# Mutations in a minibinder against a DUF3558 domain-containing protein

The target was a DUF3558 domain-containing protein from Amycolatopsis.

Target sequence: MAAADVLKSMDACTVLNQLLAGQGFDQGERKTTRNECVATKLDYGGLGIALDPVQNLAELQAQLPGTTGLQISGRKALMGQPSGPGSCEVGLEVDEHARAVVIASISRSDLRDQVCTAAQELATKLEPVLPRG

Starting binder sequence: DLVEKIERIIKRIFEQMGLKDENLFEQVLEKVLRRVKDQELTEEELEAEVEAVVAKEVIEFIFEERRQ

Computed backbone of the complex, before any changes:
Amino acid sequence: MAAADVLKSMDACTVLNQLLAGQGFDQGERKTTRNECVATKLDYGGLGIALDPVQNLAELQAQLPGTTGLQISGRKALMGQPSGPGSCEVGLEVDEHARAVVIASISRSDLRDQVCTAAQELATKLEPVLPRG
Amino acid sequence: DLVEKIERIIKRIFEQMGLKDENLFEQVLEKVLRRVKDQELTEEELEAEVEAVVAKEVIEFIFEERRQ
Repeated sequence: MAAADVLKSMDACTVLNQLLAGQGFDQGERKTTRNECVATKLDYGGLGIALDPVQNLAELQAQLPGTTGLQISGRKALMGQPSGPGSCEVGLEVDEHARAVVIASISRSDLRDQVCTAAQELATKLEPVLPRG
Repeated sequence: DLVEKIERIIKRIFEQMGLKDENLFEQVLEKVLRRVKDQELTEEELEAEVEAVVAKEVIEFIFEERRQ
């Protein structure tokens, strides 16, 4: 089964809620037309994932200039800050036409400098769940 | 007066995060008002609710920007 087809069979909110279990987040809210999910925690901020079976990392780099390359548990990834210092996005390679994206948004000013660490930590939890050969 | 208070909080957070999209601001305001309309909240509690809505709306805004 192609990795993109595996992504289509996954539910972003089921995955996100499992990854955040026991951490005080509200249940993730389903986005019905796209496989995307966002969960929030009072006095902290929000975390989201998108399971994208049609776009790759090169397209992410074009959409968010200034990303830097990294590896998450040996998987190719990109990281950048869309919309300034309060958010951080990590894209994980799934296939040549598929990716998974993690976004952290920390609107609480005393925690905001942790936003890219938060995104990377969620991406590290997400990586082993993603398909690959 | 509640609206003005909420607007002040959103403006402060947006300035701190470097957000300047007016449509995003209006969406946050509308959703905060619906979320808190029937509640008696301290200013600290109201700020926490606004912060949560901003975080969610920012993530959804970014996801929308990633659409083809």

All structures and binding outcomes here were computed, and none was measured experimentally.

(1) The binder variant I59E + F63Y + Q68K ranked far lower than the starting design, with no reliable bound structure. On binder helix 3, I59 had packed against target strand residues V38, G46, L47, I103 and S105, and F63 against E36, V38, G48, I49, A50 and I103. The terminal Q68 had only grazed the target. Burying a charge in the largely nonpolar site of I59 was the likeliest cause, although the mutations were not separated.

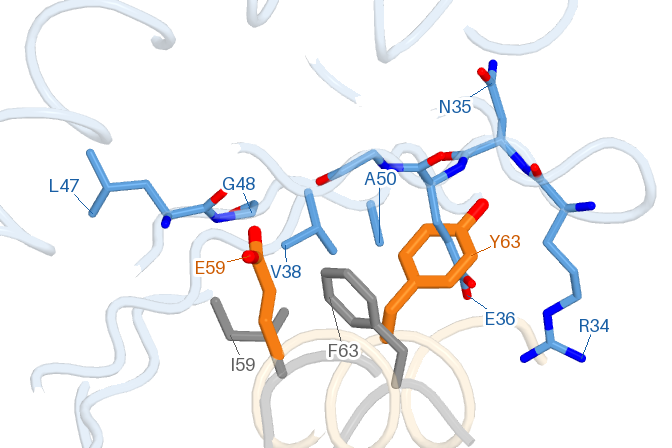
I59E and F63Y, laid onto the starting pose near target E36, V38, L47 and A50, with old side chains gray, new ones orange and target residues blue. Each close-up shows one of several predicted models, with close polar atoms joined by dashes; the text follows the consensus of the predictions, so the two can differ.

(2) F63L left predicted affinity about the same. Leucine still reached target E36 and I103 but lost V38 and the G48–A50 stretch, suggesting that the ring's broad coverage added little.

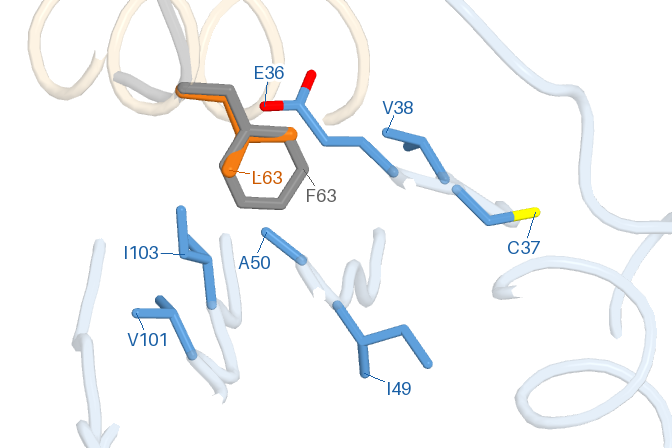
F63L with target E36, V38, I49, A50 and I103.

(3) E60A also ranked level with the starting design. The helix 3 glutamate had formed a salt bridge with target K31 while lying near the like-charged target E29. Alanine removed both interactions but still touched K31. Binder E57 took over the salt bridge, which may have helped offset the loss.

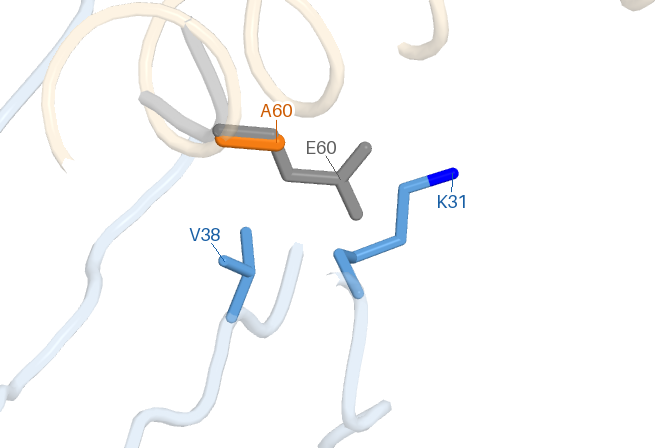
E60A with target K31 and V38.

(4) R66Y lowered predicted affinity. Near the end of helix 3, arginine had formed a salt bridge with target E89, packed against target L60 and Q63, and made backbone hydrogen bonds with Q55 and Q63. Tyrosine kept the packing and the Q55 bond, but lost the Q63 bond and offered E89 a neutral hydrogen bond. That was probably a poor substitute for a complementary charge.

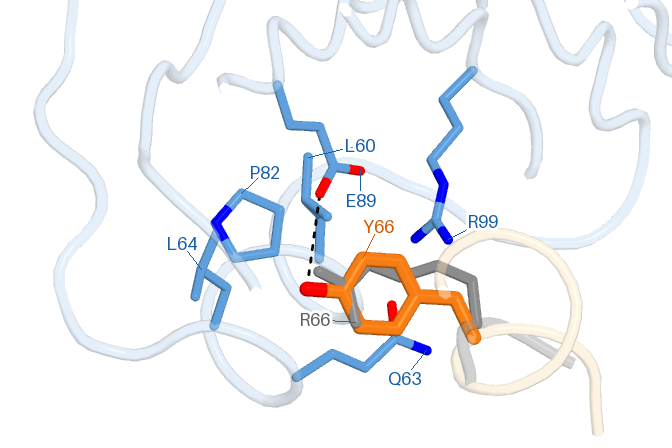
R66Y with target L60, Q63 and E89.

(5) E60L ranked higher and became the current lead. Leucine packed against target K31, giving up the salt bridge but ending the repulsion with target E29. Since alanine had removed the same charge without benefit, the gain probably depended on a larger nonpolar group lying along the lysine's hydrocarbon stem. It came despite binder F63 losing contact with target V38 and binder R67 losing its salt bridge to target E36.

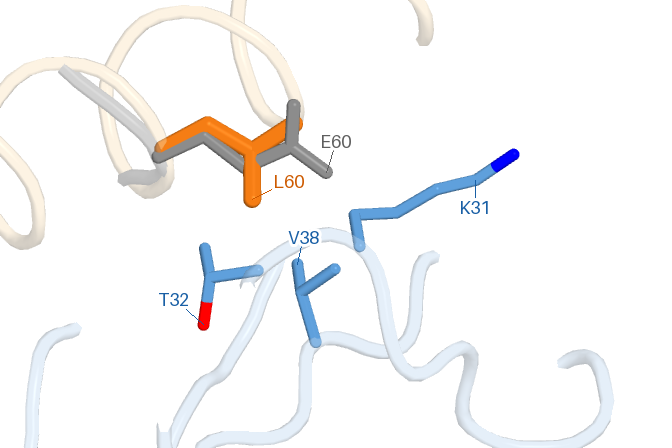
E60L with target K31, T32 and V38.

(6) V58T ranked alongside the current lead. Valine, in helix 3, had packed against target S105, whereas the similarly sized threonine only brushed S87 and S105. Its hydroxyl gained no hydrogen bond to either serine, and the lost packing appeared to matter little.

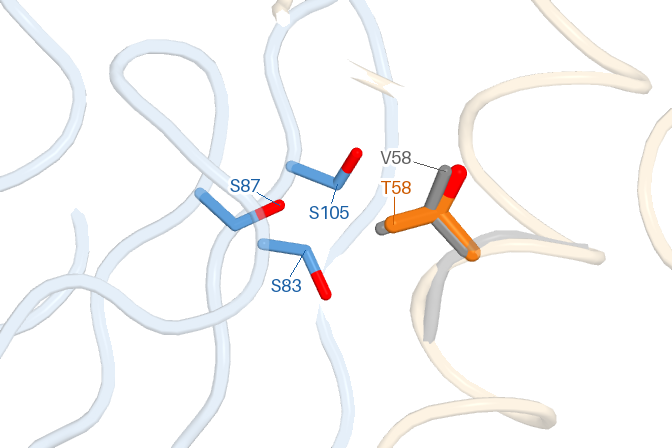
V58T with target S83, S87 and S105.

(7) For A48E + K56R + F63W, predicted affinity was lower. Binder A48 had touched target L42, while glutamate lay against the like-charged D43. R56 preserved the lysine's salt bridge to target E29 and its packing on V38 and T40. W63 kept the phenylalanine's contacts and added a hydrogen bond to target E89. Repulsion at D43 or the bulk of tryptophan could have been responsible, but neither was tested alone.

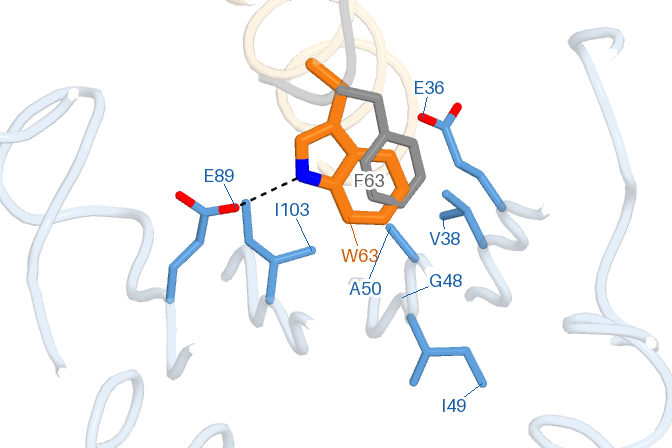
F63W with target E36, A50, E89 and I103.

(8) E51Q + V58Y + R66Y ranked far below the current lead. Q51 retained the glutamate's contacts with target loop residues S107 and R108. Y58 left target S105 to pack against S83 and S87, hydrogen bonding to S83, and Y66 again gave up the E89 salt bridge. R66Y alone had cost less in the starting design, so the bulky ring at 58 or the lost charge at 51 may have added to the penalty.

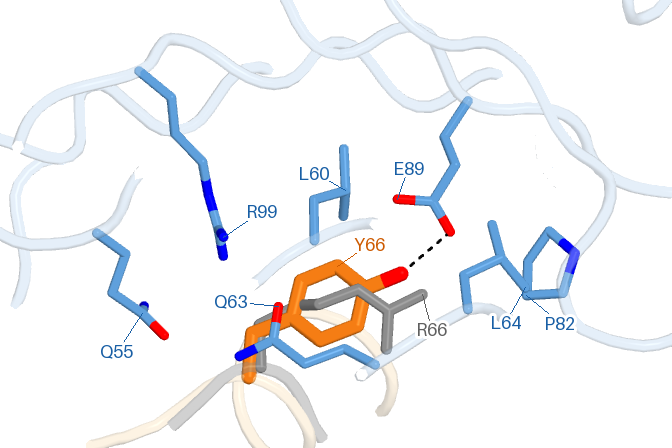
R66Y with target Q55, L60, Q63 and E89.

(9) A48P made no appreciable difference to predicted affinity. Proline touched target L42 just as alanine had. It often disrupts helices, but was perhaps tolerated because this position lay early in helix 3.

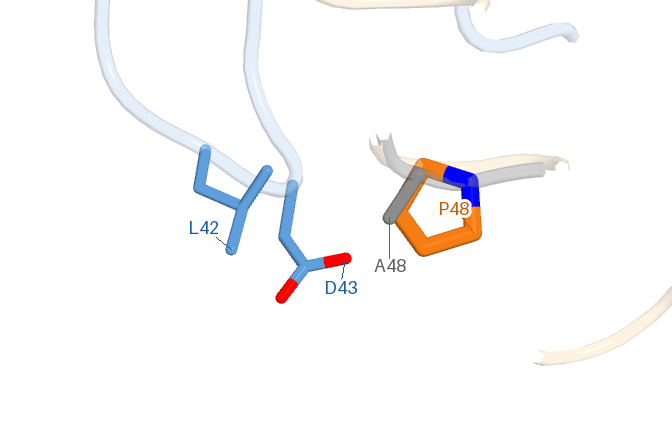
A48P with target L42 and D43.

(10) Q16E + A52R + R67N raised predicted affinity and became the current lead, with E60L retained. In helix 1, E16 turned a hydrogen bond with target R112 into a salt bridge. In helix 3, A52 had scarcely reached the target, whereas arginine paired with D26, hydrogen bonded to T40 and packed against T40 and L42. N67 removed a positive charge beside target R34, kept the packing there and hydrogen bonded to Q55. Binder E64 also gained a salt bridge to R34. Each mutation improved the local charge match, but their separate contributions remained unknown.

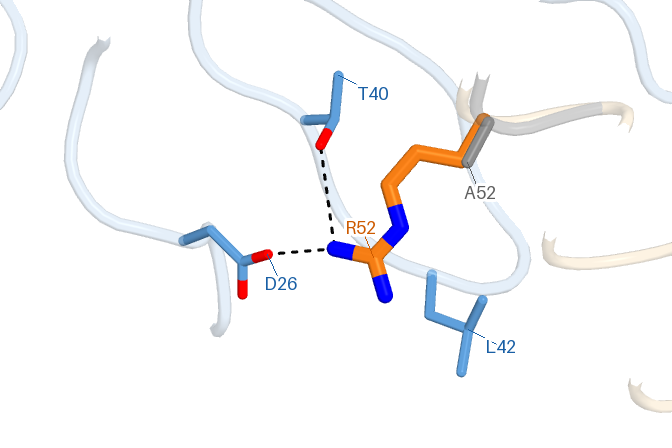
A52R with target D26, T40 and L42.

(11) With R52K, the ranking was essentially unchanged. Lysine kept the salt bridge to target D26 and the packing on T40 and L42, added contact with K41, and lost the T40 hydrogen bond. Either long, positive side chain seemed to suit this site.

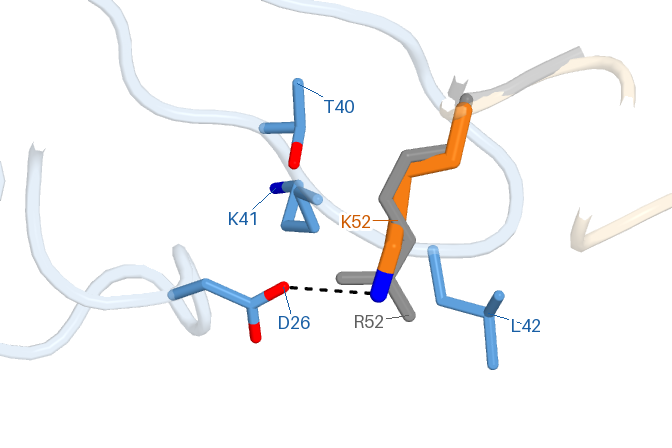
R52K with target D26, T40, K41 and L42.

(12) E49Q ranked about the same as the current lead. The helix 3 glutamate had rested against target L42 without a charged partner, and glutamine made only marginal contact. Neither the charge nor that packing appeared important.

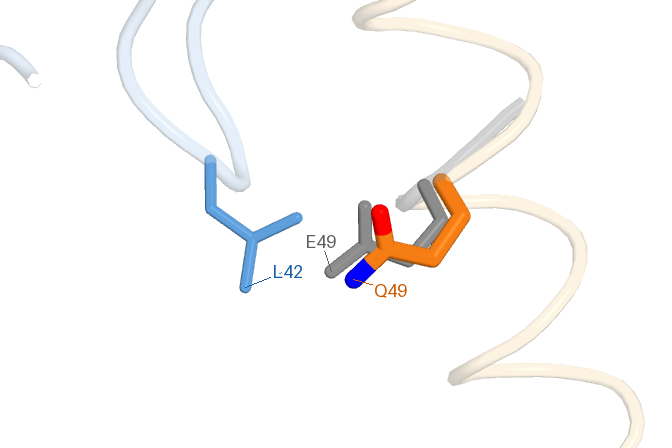
E49Q with target L42.

(13) A48P, now made in the lead carrying R52, again left predicted affinity unchanged. Proline preserved the contact with target L42, consistent with a permissive position at the edge of the interface.

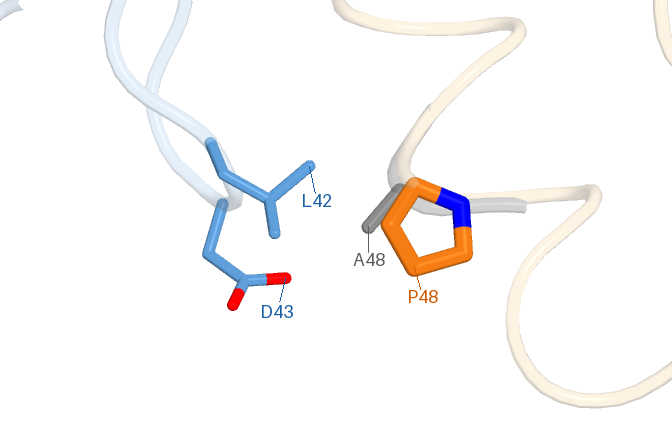
A48P with target L42 and D43.

(14) I59F sharply lowered predicted affinity. Phenylalanine touched target V38, G46, L47, I103 and S105, as isoleucine had, and also G48. Elsewhere, however, binder E16 lost its salt bridge to target R112, binder M17 lost contact with target G86, and binder E51 lost its backbone hydrogen bond with target S107. The ring was probably too large for the site and shifted the binder, so hydrophobicity alone did not seem sufficient.

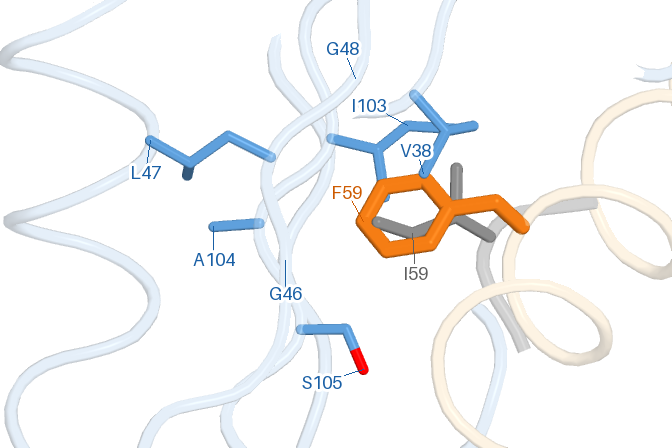
I59F with target V38, G46, L47, G48, I103 and S105.

(15) F63N ranked on a par with the current lead. Asparagine touched only target E36, giving up G48, I49, A50 and I103. The contacts did not explain why so much packing was dispensable, but the result agreed with F63L.

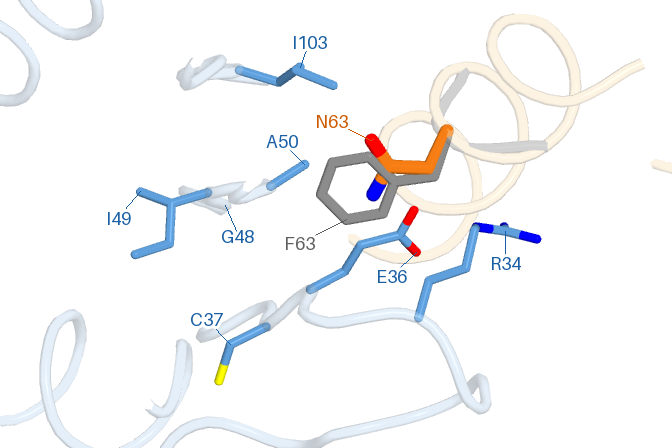
F63N with target E36, I49, A50 and I103.

(16) Predicted affinity held steady with E64T. Threonine, late in helix 3, barely reached target R34, with which glutamate had formed a salt bridge. That pair apparently contributed little, as is common for charges exposed to water.

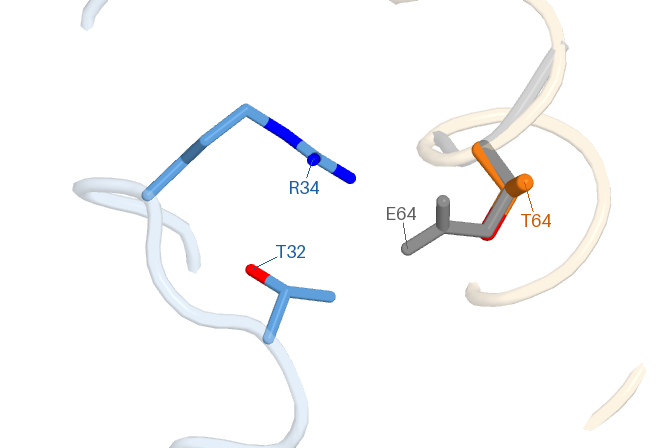
E64T with target T32 and R34.

(17) R8K + E26D + V58T ranked neither clearly higher nor lower. Binder positions 8 and 26, in helices 1 and 2, had no persistent target contact before or after these charge-preserving mutations. T58 again exchanged packing on target S105 for a glancing contact with S87 and S105.

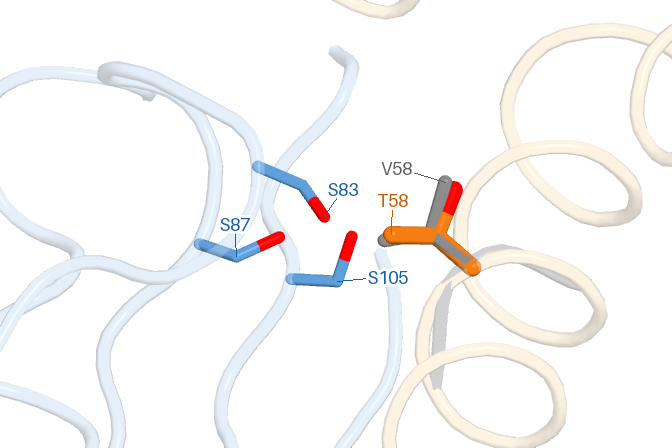
V58T with target S83, S87 and S105.

The best design overall was variant 10, which carried Q16E + A52R + E60L + R67N. It ranked higher than the starting design, and its interface was predicted with confidence.

Final binder sequence: DLVEKIERIIKRIFEEMGLKDENLFEQVLEKVLRRVKDQELTEEELEAEVERVVAKEVILFIFEERNQ

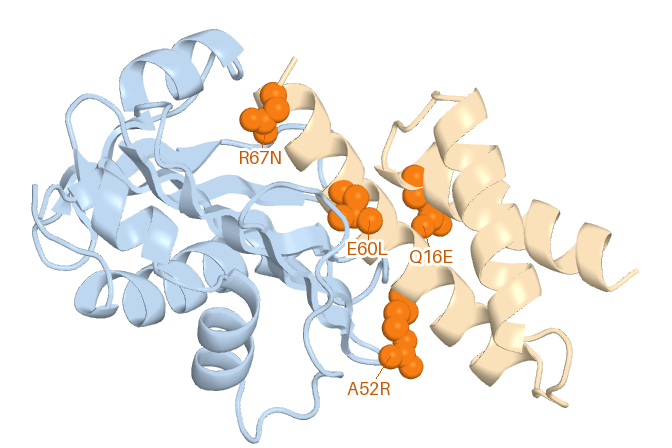
The final complex, with the target pale blue, the binder pale orange and side chains that differ from the start as orange spheres.

Overall, the predictions favored a helix laid across the target's strands, with isoleucine at binder position 59 fitted among target V38, G46, L47, I103 and S105. They also favored arginine at binder position 66, facing target E89, and leucine over glutamate or alanine at binder position 60, where it finally packed on target K31 and V38. Binder M17, V54, A55, K56 and I62 supplied further contacts but were never tested individually.

Around this core, complementary charges were favored as a group: an acid at binder position 16 for target R112, arginine or lysine at 52 for target D26, and neutral asparagine at 67 beside target R34. Binder positions 49 and 64 tolerated neutral replacements, 48 accepted proline, 58 accepted threonine and 63 accepted smaller residues.

The clearest changes to avoid were phenylalanine at binder position 59 and tyrosine at 66. Glutamate at 48 or 59, tyrosine at 58, and tyrosine or tryptophan at 63 were also suspect, though they appeared only within lower-ranking combinations.